Client: The target is an Hpt domain-containing protein from Caproicibacterium.

Target sequence: MSKLTDLLNVYGADTIPTMERFLQDEEMYLDCLLSFSKDEGFQKLEAALQEKNFSAAFDDAHMLKGVAANLGLTPLYKTICVLVEALRTHDYANCDQQLHDIKIEKVRMEKIILQ

Starting antibody Fv: VH: DVQLQESGPSLVKPSQTLSLTCSVTGDEIYIFPWSWIRKFPGNRLEYMGYVFGESYEHYNPSLKSRISITRDTSKNQYYLDLNSVTTEDTATYYCANGILDYWGQGTLVTVSA VL: DIVLTQSPATLSVTPGNSVSLSCRASQSVSYYLHWYQQKSHESPRLLIKFISELESGIPSRFSGSGSGTDFTLSINSVETEDFGMYFCQQSYSGQTTFGGGTKLEIK

Predicted complex (target, then binder):
């Protein structure tokens, strides 16, 4: 077991299928993960929600959801799914809390995997 | 299923920029790394680099300041720009996903005066 | 960069006979060694991943072996469809590299 797969397991990632998807290329996976953690899509999502531009917020959240799924970041993915589904159904009452939950989980992921 | 198709000019003059497009269907390019590879006359393969997400690029150090790989997620396309080409850049160019299990059919680019 | 040296450069074989193709790495690539086939006018096709794991849909007459720096692709009872180029590829380092290839041709 590599150090990376240990950290992914501690985080609660979908480690085995994810590493199969990346053909066990841990360096590529880490480069992609670091890029995702710095993805301006999180800032764009926050700005869109502050402007009540819910169409843009949906597009931003949906893209972040797809990346989180491909990186196997199950806990973060689930928080993004909550916001994506709320935006899809035009239920905007809890978007601030949903964004907050995403940000908290993103920080937890970063502290565990990227330290 | 995932399909990749290269497009662009087949002839480029020395010192110009070689520009190619890869069109991807069956997957979204934003969420996974996508790469360019070339095969020289004489059948040598060279991995050129990949892109991922919003802004991440990995480039072969041998191509360092000459290469740029970019993307347009709205068109589900990604692009290769290779600057300042010489006849030594004549090759068949392939797009592929980052782990190289899906490849386009390749496009021959000749660099000639 | 990790250099992969393939030998022989060309291998002539009569269909029905078996062959072995060699790939040698300039340093250990652990188990991150893969094999591709490229036929005329086609793109490369992944045959074997991680030294010996056959990709889905690849005939069982193909097999891979080796460790560390020395790797072998074996084709048992070569068929006419097997002629073409064969490349090894390492994914151990952050800069993927390919071998120079072995051309398998009819004798």
């Amino acid at each position: 077991m590599s150090k990376l797969t240990d950290l992914l397991n501690v985080y609660g990632a979908d480690t085995i299928p994810t590493m199969e998807r990346f053909l066990q290329d841990e360096e590529m996976y880490l480069d992609c993960l670091l890029s995702f953690s710095k993805d301006e899509g999180f800032q764009k999502l926050e700005a869109a929600l502050q402007e009540k531009n819910f169409s843009a917020a949906f597009d931003d959240a949906h893209m972040l959801k797809g990346v989180a799924a491909n990186l196997g970041l199950t806990p973060l993915y689930k928080t993004i799914c909550v916001l994506v589904e709320a935006l899809r159904t035009h239920d905007y009452a809890n978007c601030d809390q949903q964004l907050h939950d995403i940000k908290i989980e993103k920080v937890r992921m970063e502290k565990i995997i990227l330290q | 299923d995932v399909q990749l198709q290269e497009s662009g000019p087949s002839l480029v003059k020395p010192s110009q920029t070689l520009s190619l497009t890869c069109s991807v269907t069956g997957d979204e390019i934003y969420i996974f790394p996508w790469s360019w590879i070339r095969k020289f006359p004489g059948n040598r393969l060279e991995y050129m680099g990949y892109v991922f997400g919003e802004s991440y690029e990995h480039y072969n150090p041998s191509l360092k300041s000459r290469i740029s790989i970019t993307r347009d997620t709205s068109k589900n396309q990604y692009y290769l720009d290779l600057n300042s080409v010489t006849t030594e850049d004549t090759a068949t160019y392939y797009c592929a996903n980052g782990i190289l299990d899906y490849w386009g059919q390749g496009t021959l680019v000749t660099v000639s005066a | 960069d990790i250099v992969l040296t393939q030998s022989p450069a060309t291998l002539s074989v009569t269909p029905g006979n078996s062959v072995s193709l060699s790939c040698r790495a300039s340093q250990s690539v652990s188990y991150y060694l893969h094999w591709y086939q490229q036929k005329s006018h086609e793109s490369p096709r992944l045959l074997i991943k991680f030294i010996s794991e056959l990709e889905s849909g690849i005939p069982s007459r193909f097999s891979g072996s080796g460790s560390g720096t020395d790797f072998t692709l074996s084709i048992n009872s070569v068929e006419t469809e097997d002629f073409g180029m064969y490349f090894c590829q390492q994914s151990y380092s952050g800069q993927t590299t390919f071998g120079g290839g072995t051309k398998l041709e009819i004798k």

Consultant: All structures and binding effects here are computed rather than measured, and may be mistaken.

Client: Numbering each chain sequentially, what do light-chain Y31R and G94S do together?

Consultant: Predicted binding is far weaker. In the parent sequence, light-chain Tyr31 in CDR-L1 grazes target Gln24, and the backbone of Gly94 in CDR-L3 hydrogen-bonds to target Glu27. The variant has no reliable bound structure, so the cause could be either change or both.

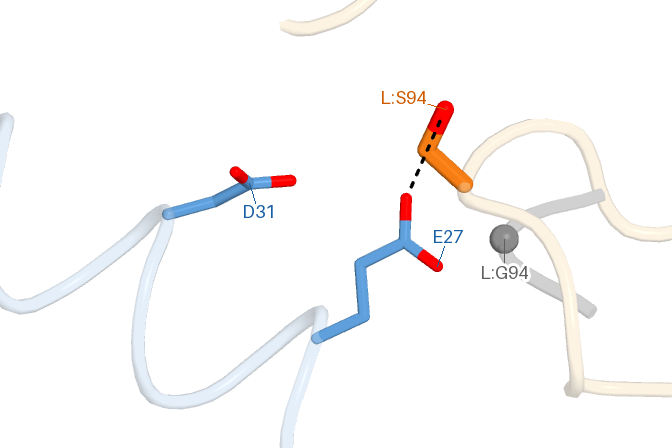
Light-chain G94S beside target Glu27 and Asp31, with the old side chain gray, the new one orange and the target's residues blue. Throughout, dashed lines are the polar contacts of just the one model drawn; some don't hold up in repeat predictions, and the text doesn't count them.

Client: What about heavy-chain E57T with light-chain Y92N?

Consultant: This variant outperforms in silico and becomes the parent sequence. Neither position, in CDR-H2 and CDR-L3 respectively, touches the target consistently before or after, so the contacts don't explain the gain.

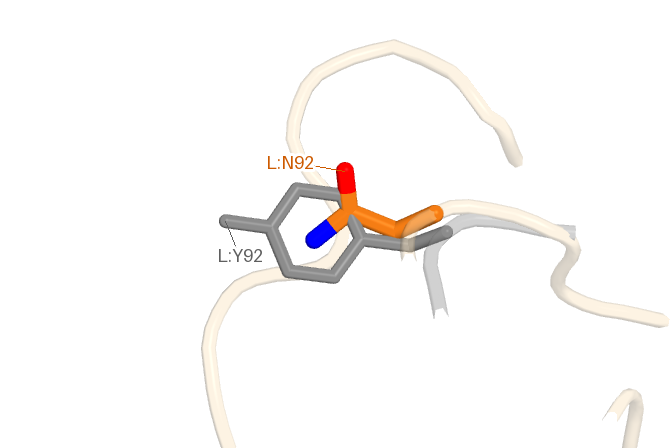
Light-chain Y92N, with no target residue near enough to be drawn.

Client: And heavy-chain F32K with F52L?

Consultant: The pair is predicted to be severely damaging. Heavy-chain Phe32 in CDR-H1 rests against target Phe22, while Phe52 in CDR-H2 lies on target Cys32 and Ser35. With both rings gone, the model finds no dependable way to place the antibody.

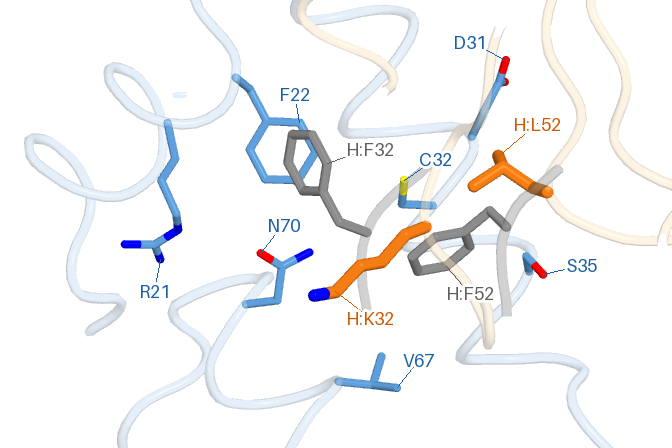
Heavy-chain F32K and F52L, with target residues including Phe22, Cys32 and Ser35.

Client: What does heavy-chain F32K do alone?

Consultant: Predicted affinity is again much lower, and the binding mode is uncertain. Lysine replaces a ring-to-ring contact at target Phe22 with a flexible, charged chain close to target Arg21, probably a poor match for both. This change could account for the previous result by itself, leaving the effect of F52L unknown.

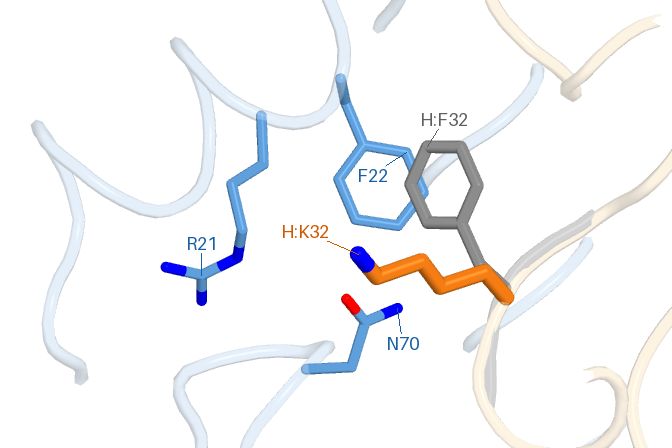
Heavy-chain F32K near target Arg21, Phe22 and Asn70.

Client: How does light-chain F50W fare?

Consultant: It underperforms badly in silico. Light-chain Phe50 in CDR-L2 sits against Leu23 and Gln24 in a target loop. Tryptophan may be too bulky there, though without a credible complex that remains an inference.

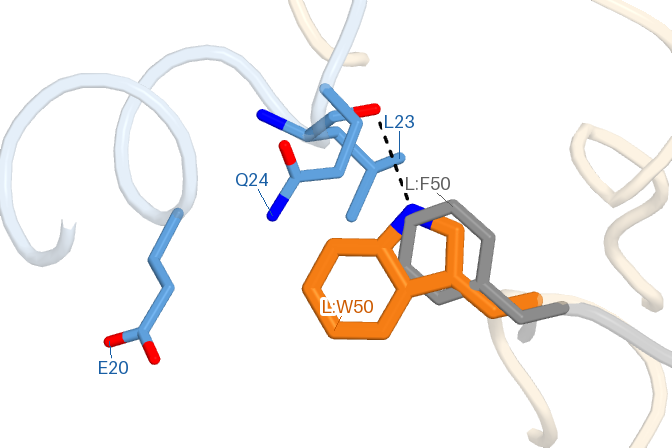
Light-chain F50W near target Glu20, Leu23 and Gln24.

Client: What happens with heavy-chain I99V?

Consultant: It is expected to enhance affinity, and is carried forward. Valine at this CDR-H3 position keeps isoleucine's hydrophobic contacts with target Phe22 and Leu23. Being one carbon smaller, it may fit more comfortably, but the unchanged contacts offer no firm explanation.

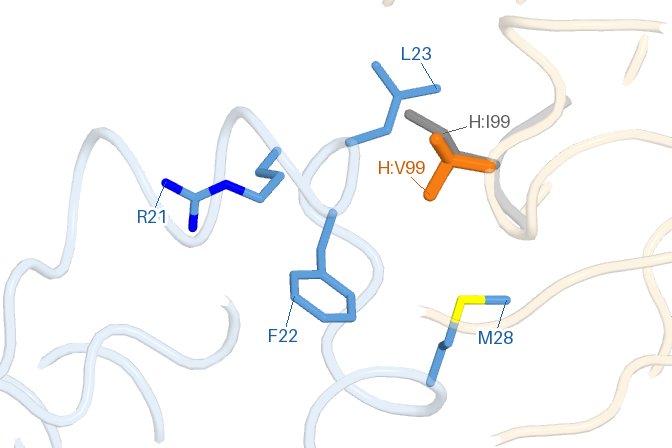
Heavy-chain I99V with target Arg21, Phe22, Leu23 and Met28.

Client: And heavy-chain Y50W with light-chain K49I?

Consultant: Predicted binding is much weaker. Heavy-chain Tyr50 in CDR-H2 leans on target Met28, and tryptophan keeps that contact while extending to target Asp31. In the light-chain framework, Lys49 brushes target Leu23, whereas isoleucine makes no lasting contact. Crowding by the larger ring or loss of the lysine could be responsible.

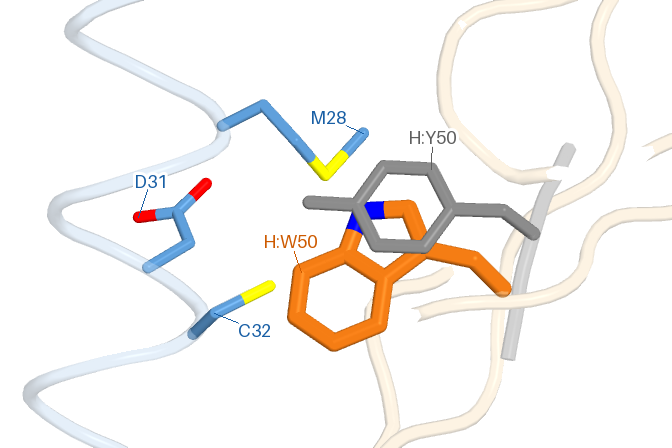
Heavy-chain Y50W beside target Met28, Asp31 and Cys32.

Client: What about heavy-chain F52W with light-chain Y32S?

Consultant: These are expected to reduce affinity sharply, and no convincing complex emerges. Heavy-chain Phe52 gives way to a larger ring against target Cys32 and Ser35. Light-chain Tyr32 in CDR-L1 lies against target Gln24 and hydrogen-bonds to its backbone, which serine is probably too short to reach. Their effects can't be separated.

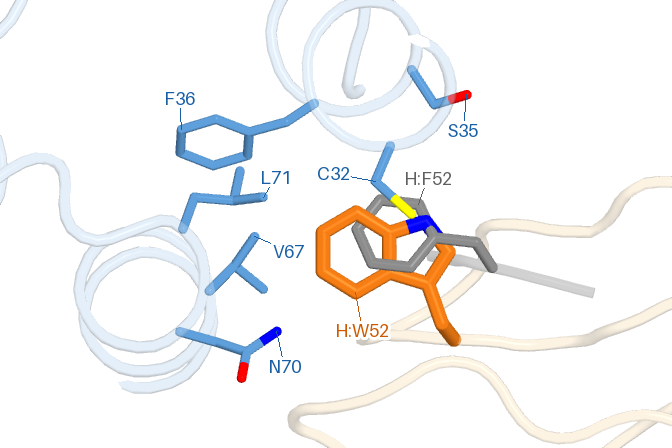
Heavy-chain F52W among target residues including Cys32, Ser35, Phe36 and Val67.

Client: How about heavy-chain F52H with Y56K?

Consultant: The variant falls far below the parent sequence in silico, with no trustworthy placement. In CDR-H2, heavy-chain Phe52 covers target Cys32 and Ser35, and Tyr56 covers target Asp31 and Ser35. Both replacements are more polar, which may undermine packing along this helix, but neither is examined alone.

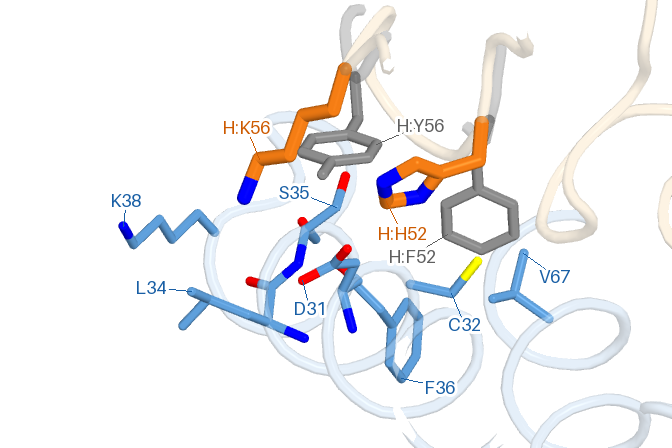
Heavy-chain F52H and Y56K, with the variant overlaid on the parent's pose, near target residues including Asp31, Cys32 and Ser35.

Client: What does light-chain G94R do?

Consultant: It is predicted to be advantageous and joins the parent sequence. The backbone hydrogen bond to target Glu27 survives, and arginine adds a salt bridge to target Asp31. These acidic residues lie about a helical turn apart, so a long, positive side chain plausibly suits them. Glycine is evidently not essential here.

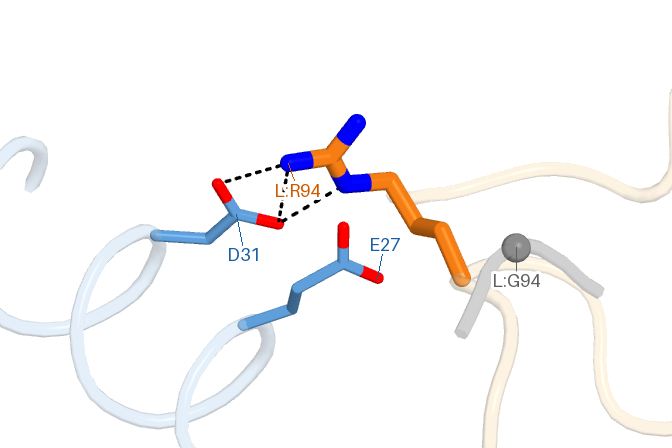
Light-chain G94R beside target Glu27 and Asp31.

Client: And heavy-chain I31L?

Consultant: It is predicted to be tolerated, with no clear difference, so the parent sequence stays. Like isoleucine, leucine at this CDR-H1 position rests on target Gly66 and Val67 and makes a backbone hydrogen bond to target Asn70. It no longer packs against Asn70, apparently at little cost.

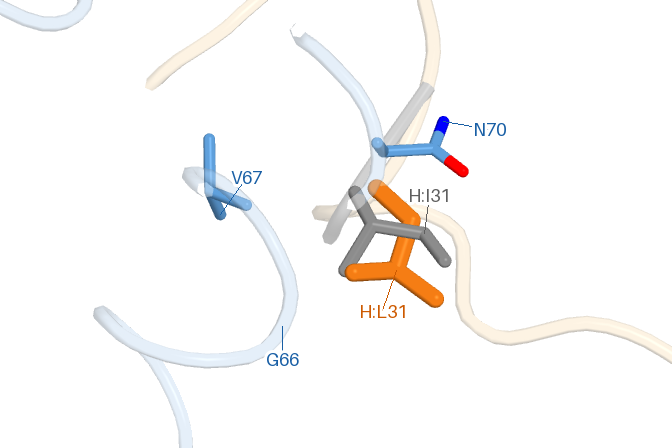
Heavy-chain I31L with target Gly66, Val67 and Asn70.

Client: What about heavy-chain F32P with Y50L?

Consultant: Predicted affinity is far lower. Heavy-chain Pro32 gives up phenylalanine's contacts with target Arg21 and Phe22 and only skims target Asn70, while Leu50 hardly reaches target Met28. The antibody also shifts. Heavy-chain Phe52 picks up target Val67 and Leu71, but Tyr30 leaves target Met63 and Val67, and Ile31 loses its backbone bond to target Asn70. One or both lost rings probably help set the antibody's orientation.

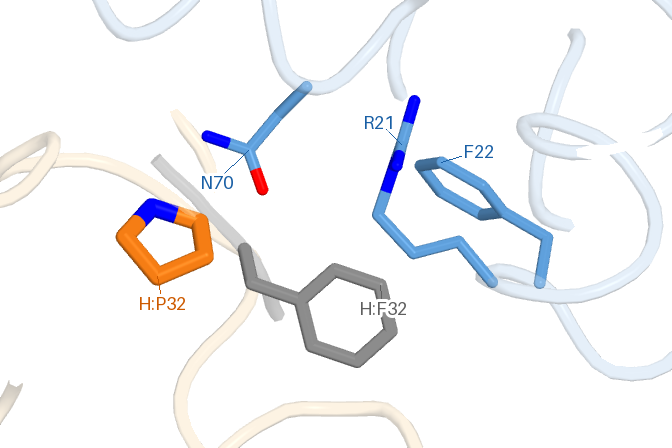
Heavy-chain F32P near target Arg21, Phe22 and Asn70.

Client: How does heavy-chain I31L do alongside light-chain Y32K?

Consultant: Predicted binding is stronger, and both changes are kept. Heavy-chain Leu31 behaves as before, and since it was neutral alone, the gain probably comes from light-chain Lys32 or the combination. Lysine preserves tyrosine's packing on target Gln24 and the hydrogen bond to its backbone, consistent with a need for length and a donor rather than a ring. Neighboring light-chain Tyr31 now settles against that glutamine too.

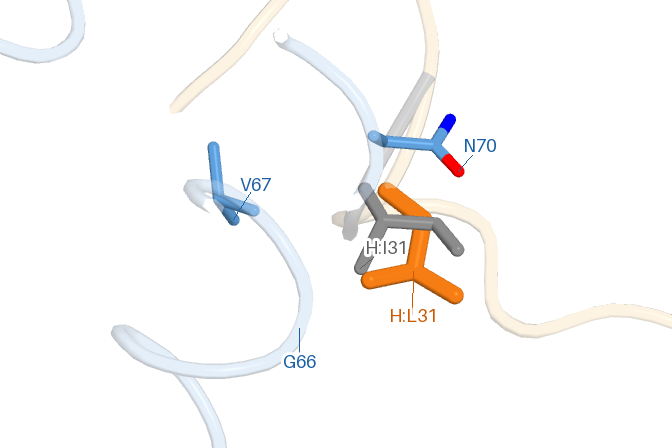
Heavy-chain I31L beside target Gly66, Val67 and Asn70.

Client: And heavy-chain Y56S with light-chain F50L?

Consultant: The pair outperforms in silico and becomes the new parent sequence. Heavy-chain Ser56 still touches target Ser35 but loses tyrosine's packing and hydrogen bond with target Asp31. Light-chain Leu50 retains the contacts with target Leu23 and Gln24. Heavy-chain Glu54 is also no longer close to target Asp39, which may ease repulsion. Neither change can take sole credit, but both aromatic rings appear dispensable.

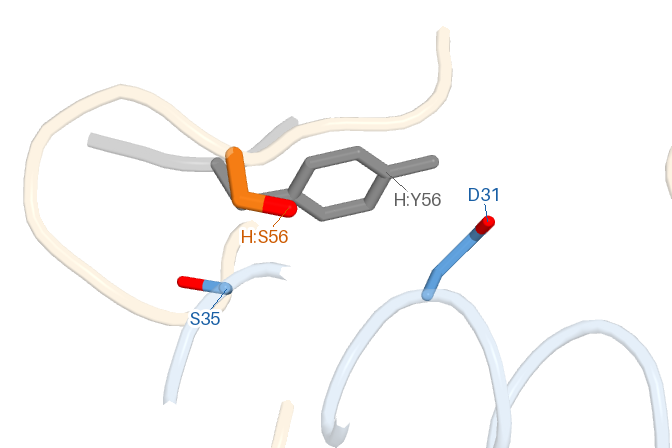
Heavy-chain Y56S near target Asp31 and Ser35.

Client: What happens with heavy-chain P33W?

Consultant: It is predicted to be highly damaging. Heavy-chain Pro33 in CDR-H1 nestles among target Phe22, Met28 and Cys32, and with tryptophan the model cannot settle on a complex. The large ring probably overfills this hydrophobic spot, and losing proline's rigidity may also alter the loop.

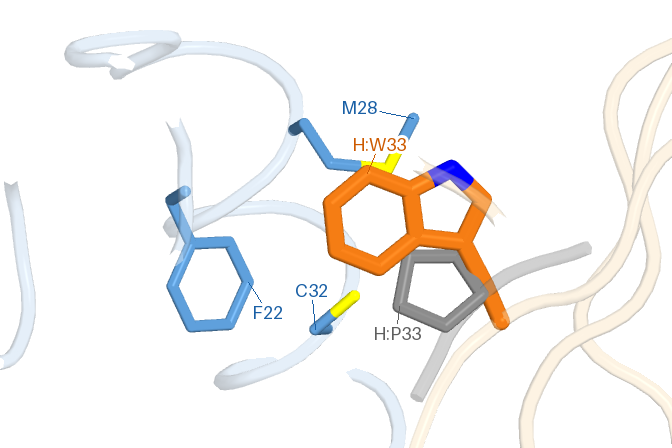
Heavy-chain P33W among target Phe22, Met28 and Cys32.

Client: What about light-chain H34N with S91H?

Consultant: Predicted affinity is about the same, and neither is adopted. Light-chain His34 in CDR-L1 presses on target Leu23, which asparagine scarcely reaches. In CDR-L3, Ser91 only grazes target Asp25, but histidine there meets target Leu23. One histidine seems to stand in for the other.

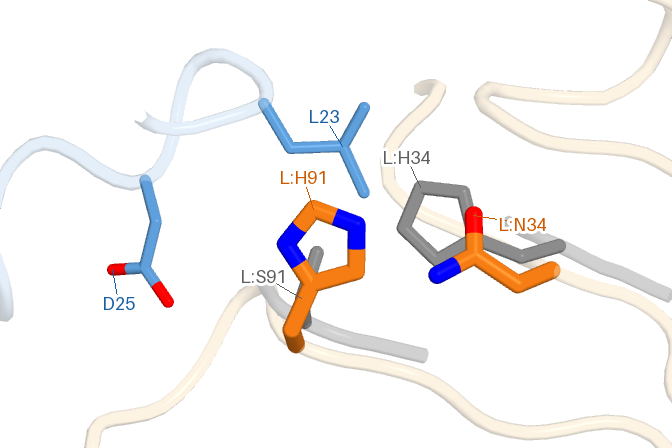
Light-chain H34N and S91H near target Leu23 and Asp25.

Client: And heavy-chain G98P?

Consultant: It is expected to reduce affinity greatly. Heavy-chain Gly98 in CDR-H3 lightly touches target Met28, while proline has no stable contact. Elsewhere, heavy-chain Phe32 gains target Asn70, light-chain Tyr31 hydrogen-bonds to target Gln24, and light-chain Ser91 bonds to the backbone of target Leu23. Those gains don't explain the drop; proline may force an unfavorable shape on this short loop.

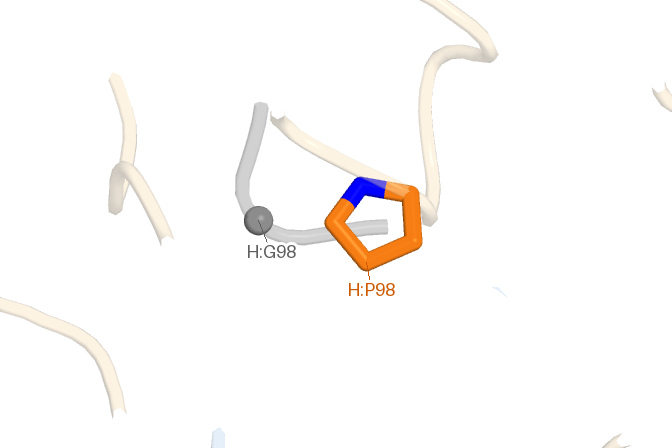
Heavy-chain G98P, with the parent overlaid on the variant's pose and no target residue near enough to be drawn.

Client: How do heavy-chain L31N and light-chain R94Y fare?

Consultant: Predicted binding is weaker, so the parent sequence stands. Heavy-chain Asn31 keeps the backbone bond to target Asn70 and packs against it, but leaves target Gly66 and Val67. Light-chain Arg94 by now forms salt bridges with target Glu27 and Asp31. Tyrosine touches and hydrogen-bonds to both, yet lacks the charge. Either the lost hydrophobic contact or the lost charge pairing could explain the decline.

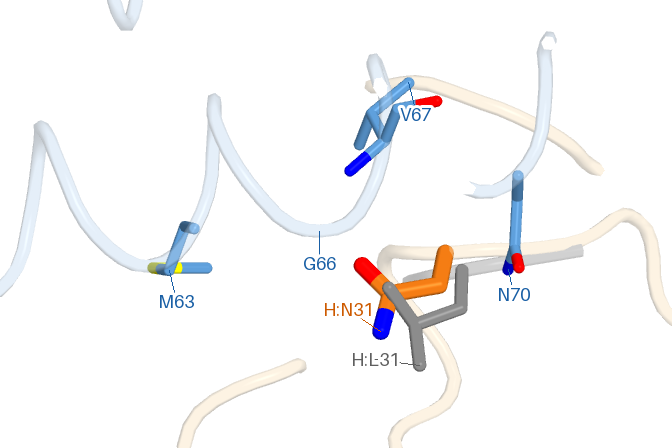
Heavy-chain L31N near target Met63, Gly66, Val67 and Asn70.

Client: Which sequence is best overall?

Consultant: The one carrying heavy-chain I31L, Y56S, E57T and I99V with light-chain Y32K, F50L, Y92N and G94R. It far outperforms the start in silico, and its interface is modelled with confidence.

Final sequence: VH: DVQLQESGPSLVKPSQTLSLTCSVTGDEIYLFPWSWIRKFPGNRLEYMGYVFGESSTHYNPSLKSRISITRDTSKNQYYLDLNSVTTEDTATYYCANGVLDYWGQGTLVTVSA VL: DIVLTQSPATLSVTPGNSVSLSCRASQSVSYKLHWYQQKSHESPRLLIKLISELESGIPSRFSGSGSGTDFTLSINSVETEDFGMYFCQQSNSRQTTFGGGTKLEIK

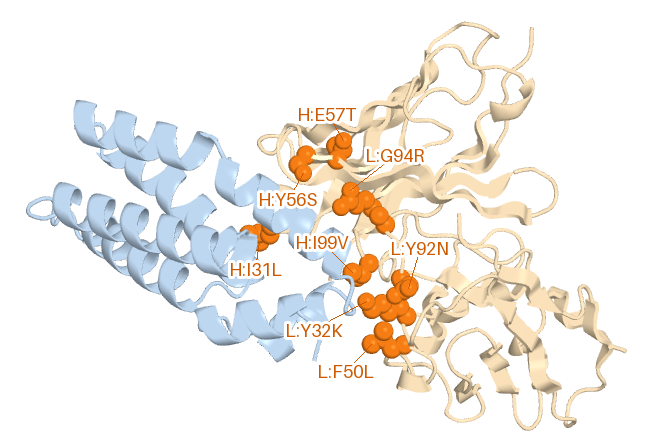
The whole final complex, with the target pale blue, the antibody pale orange and side chains that differ from the start as orange spheres.

Client: So what does this target want from a binder?

Consultant: The predictions favor closely fitted hydrophobic side chains around target Phe22, Leu23, Met28 and Cys32. That means an aromatic ring at heavy-chain 32, compact proline at 33 and valine at 99, with glycine retained at 98. Heavy-chain Tyr50 and Phe52 are worth keeping against the helix running from target Met28 to Ser35, although their replacements appear only in paired changes. Toward target Met63, Gly66 and Val67, the model keeps heavy-chain Tyr30 and accepts leucine or isoleucine at 31, whose backbone bonds to target Asn70.

On the light chain, the predictions favor arginine at 94 facing target Glu27 and Asp31, a long hydrogen-bond donor such as lysine at 32 for the backbone of target Gln24, and a medium-sized hydrophobic residue at 50 over target Leu23.

They argue against tryptophan at heavy-chain 33 or light-chain 50, lysine at heavy-chain 32 and proline at heavy-chain 98. On this surface, fit and complementary charge appear to matter more than bulk or extra contacts.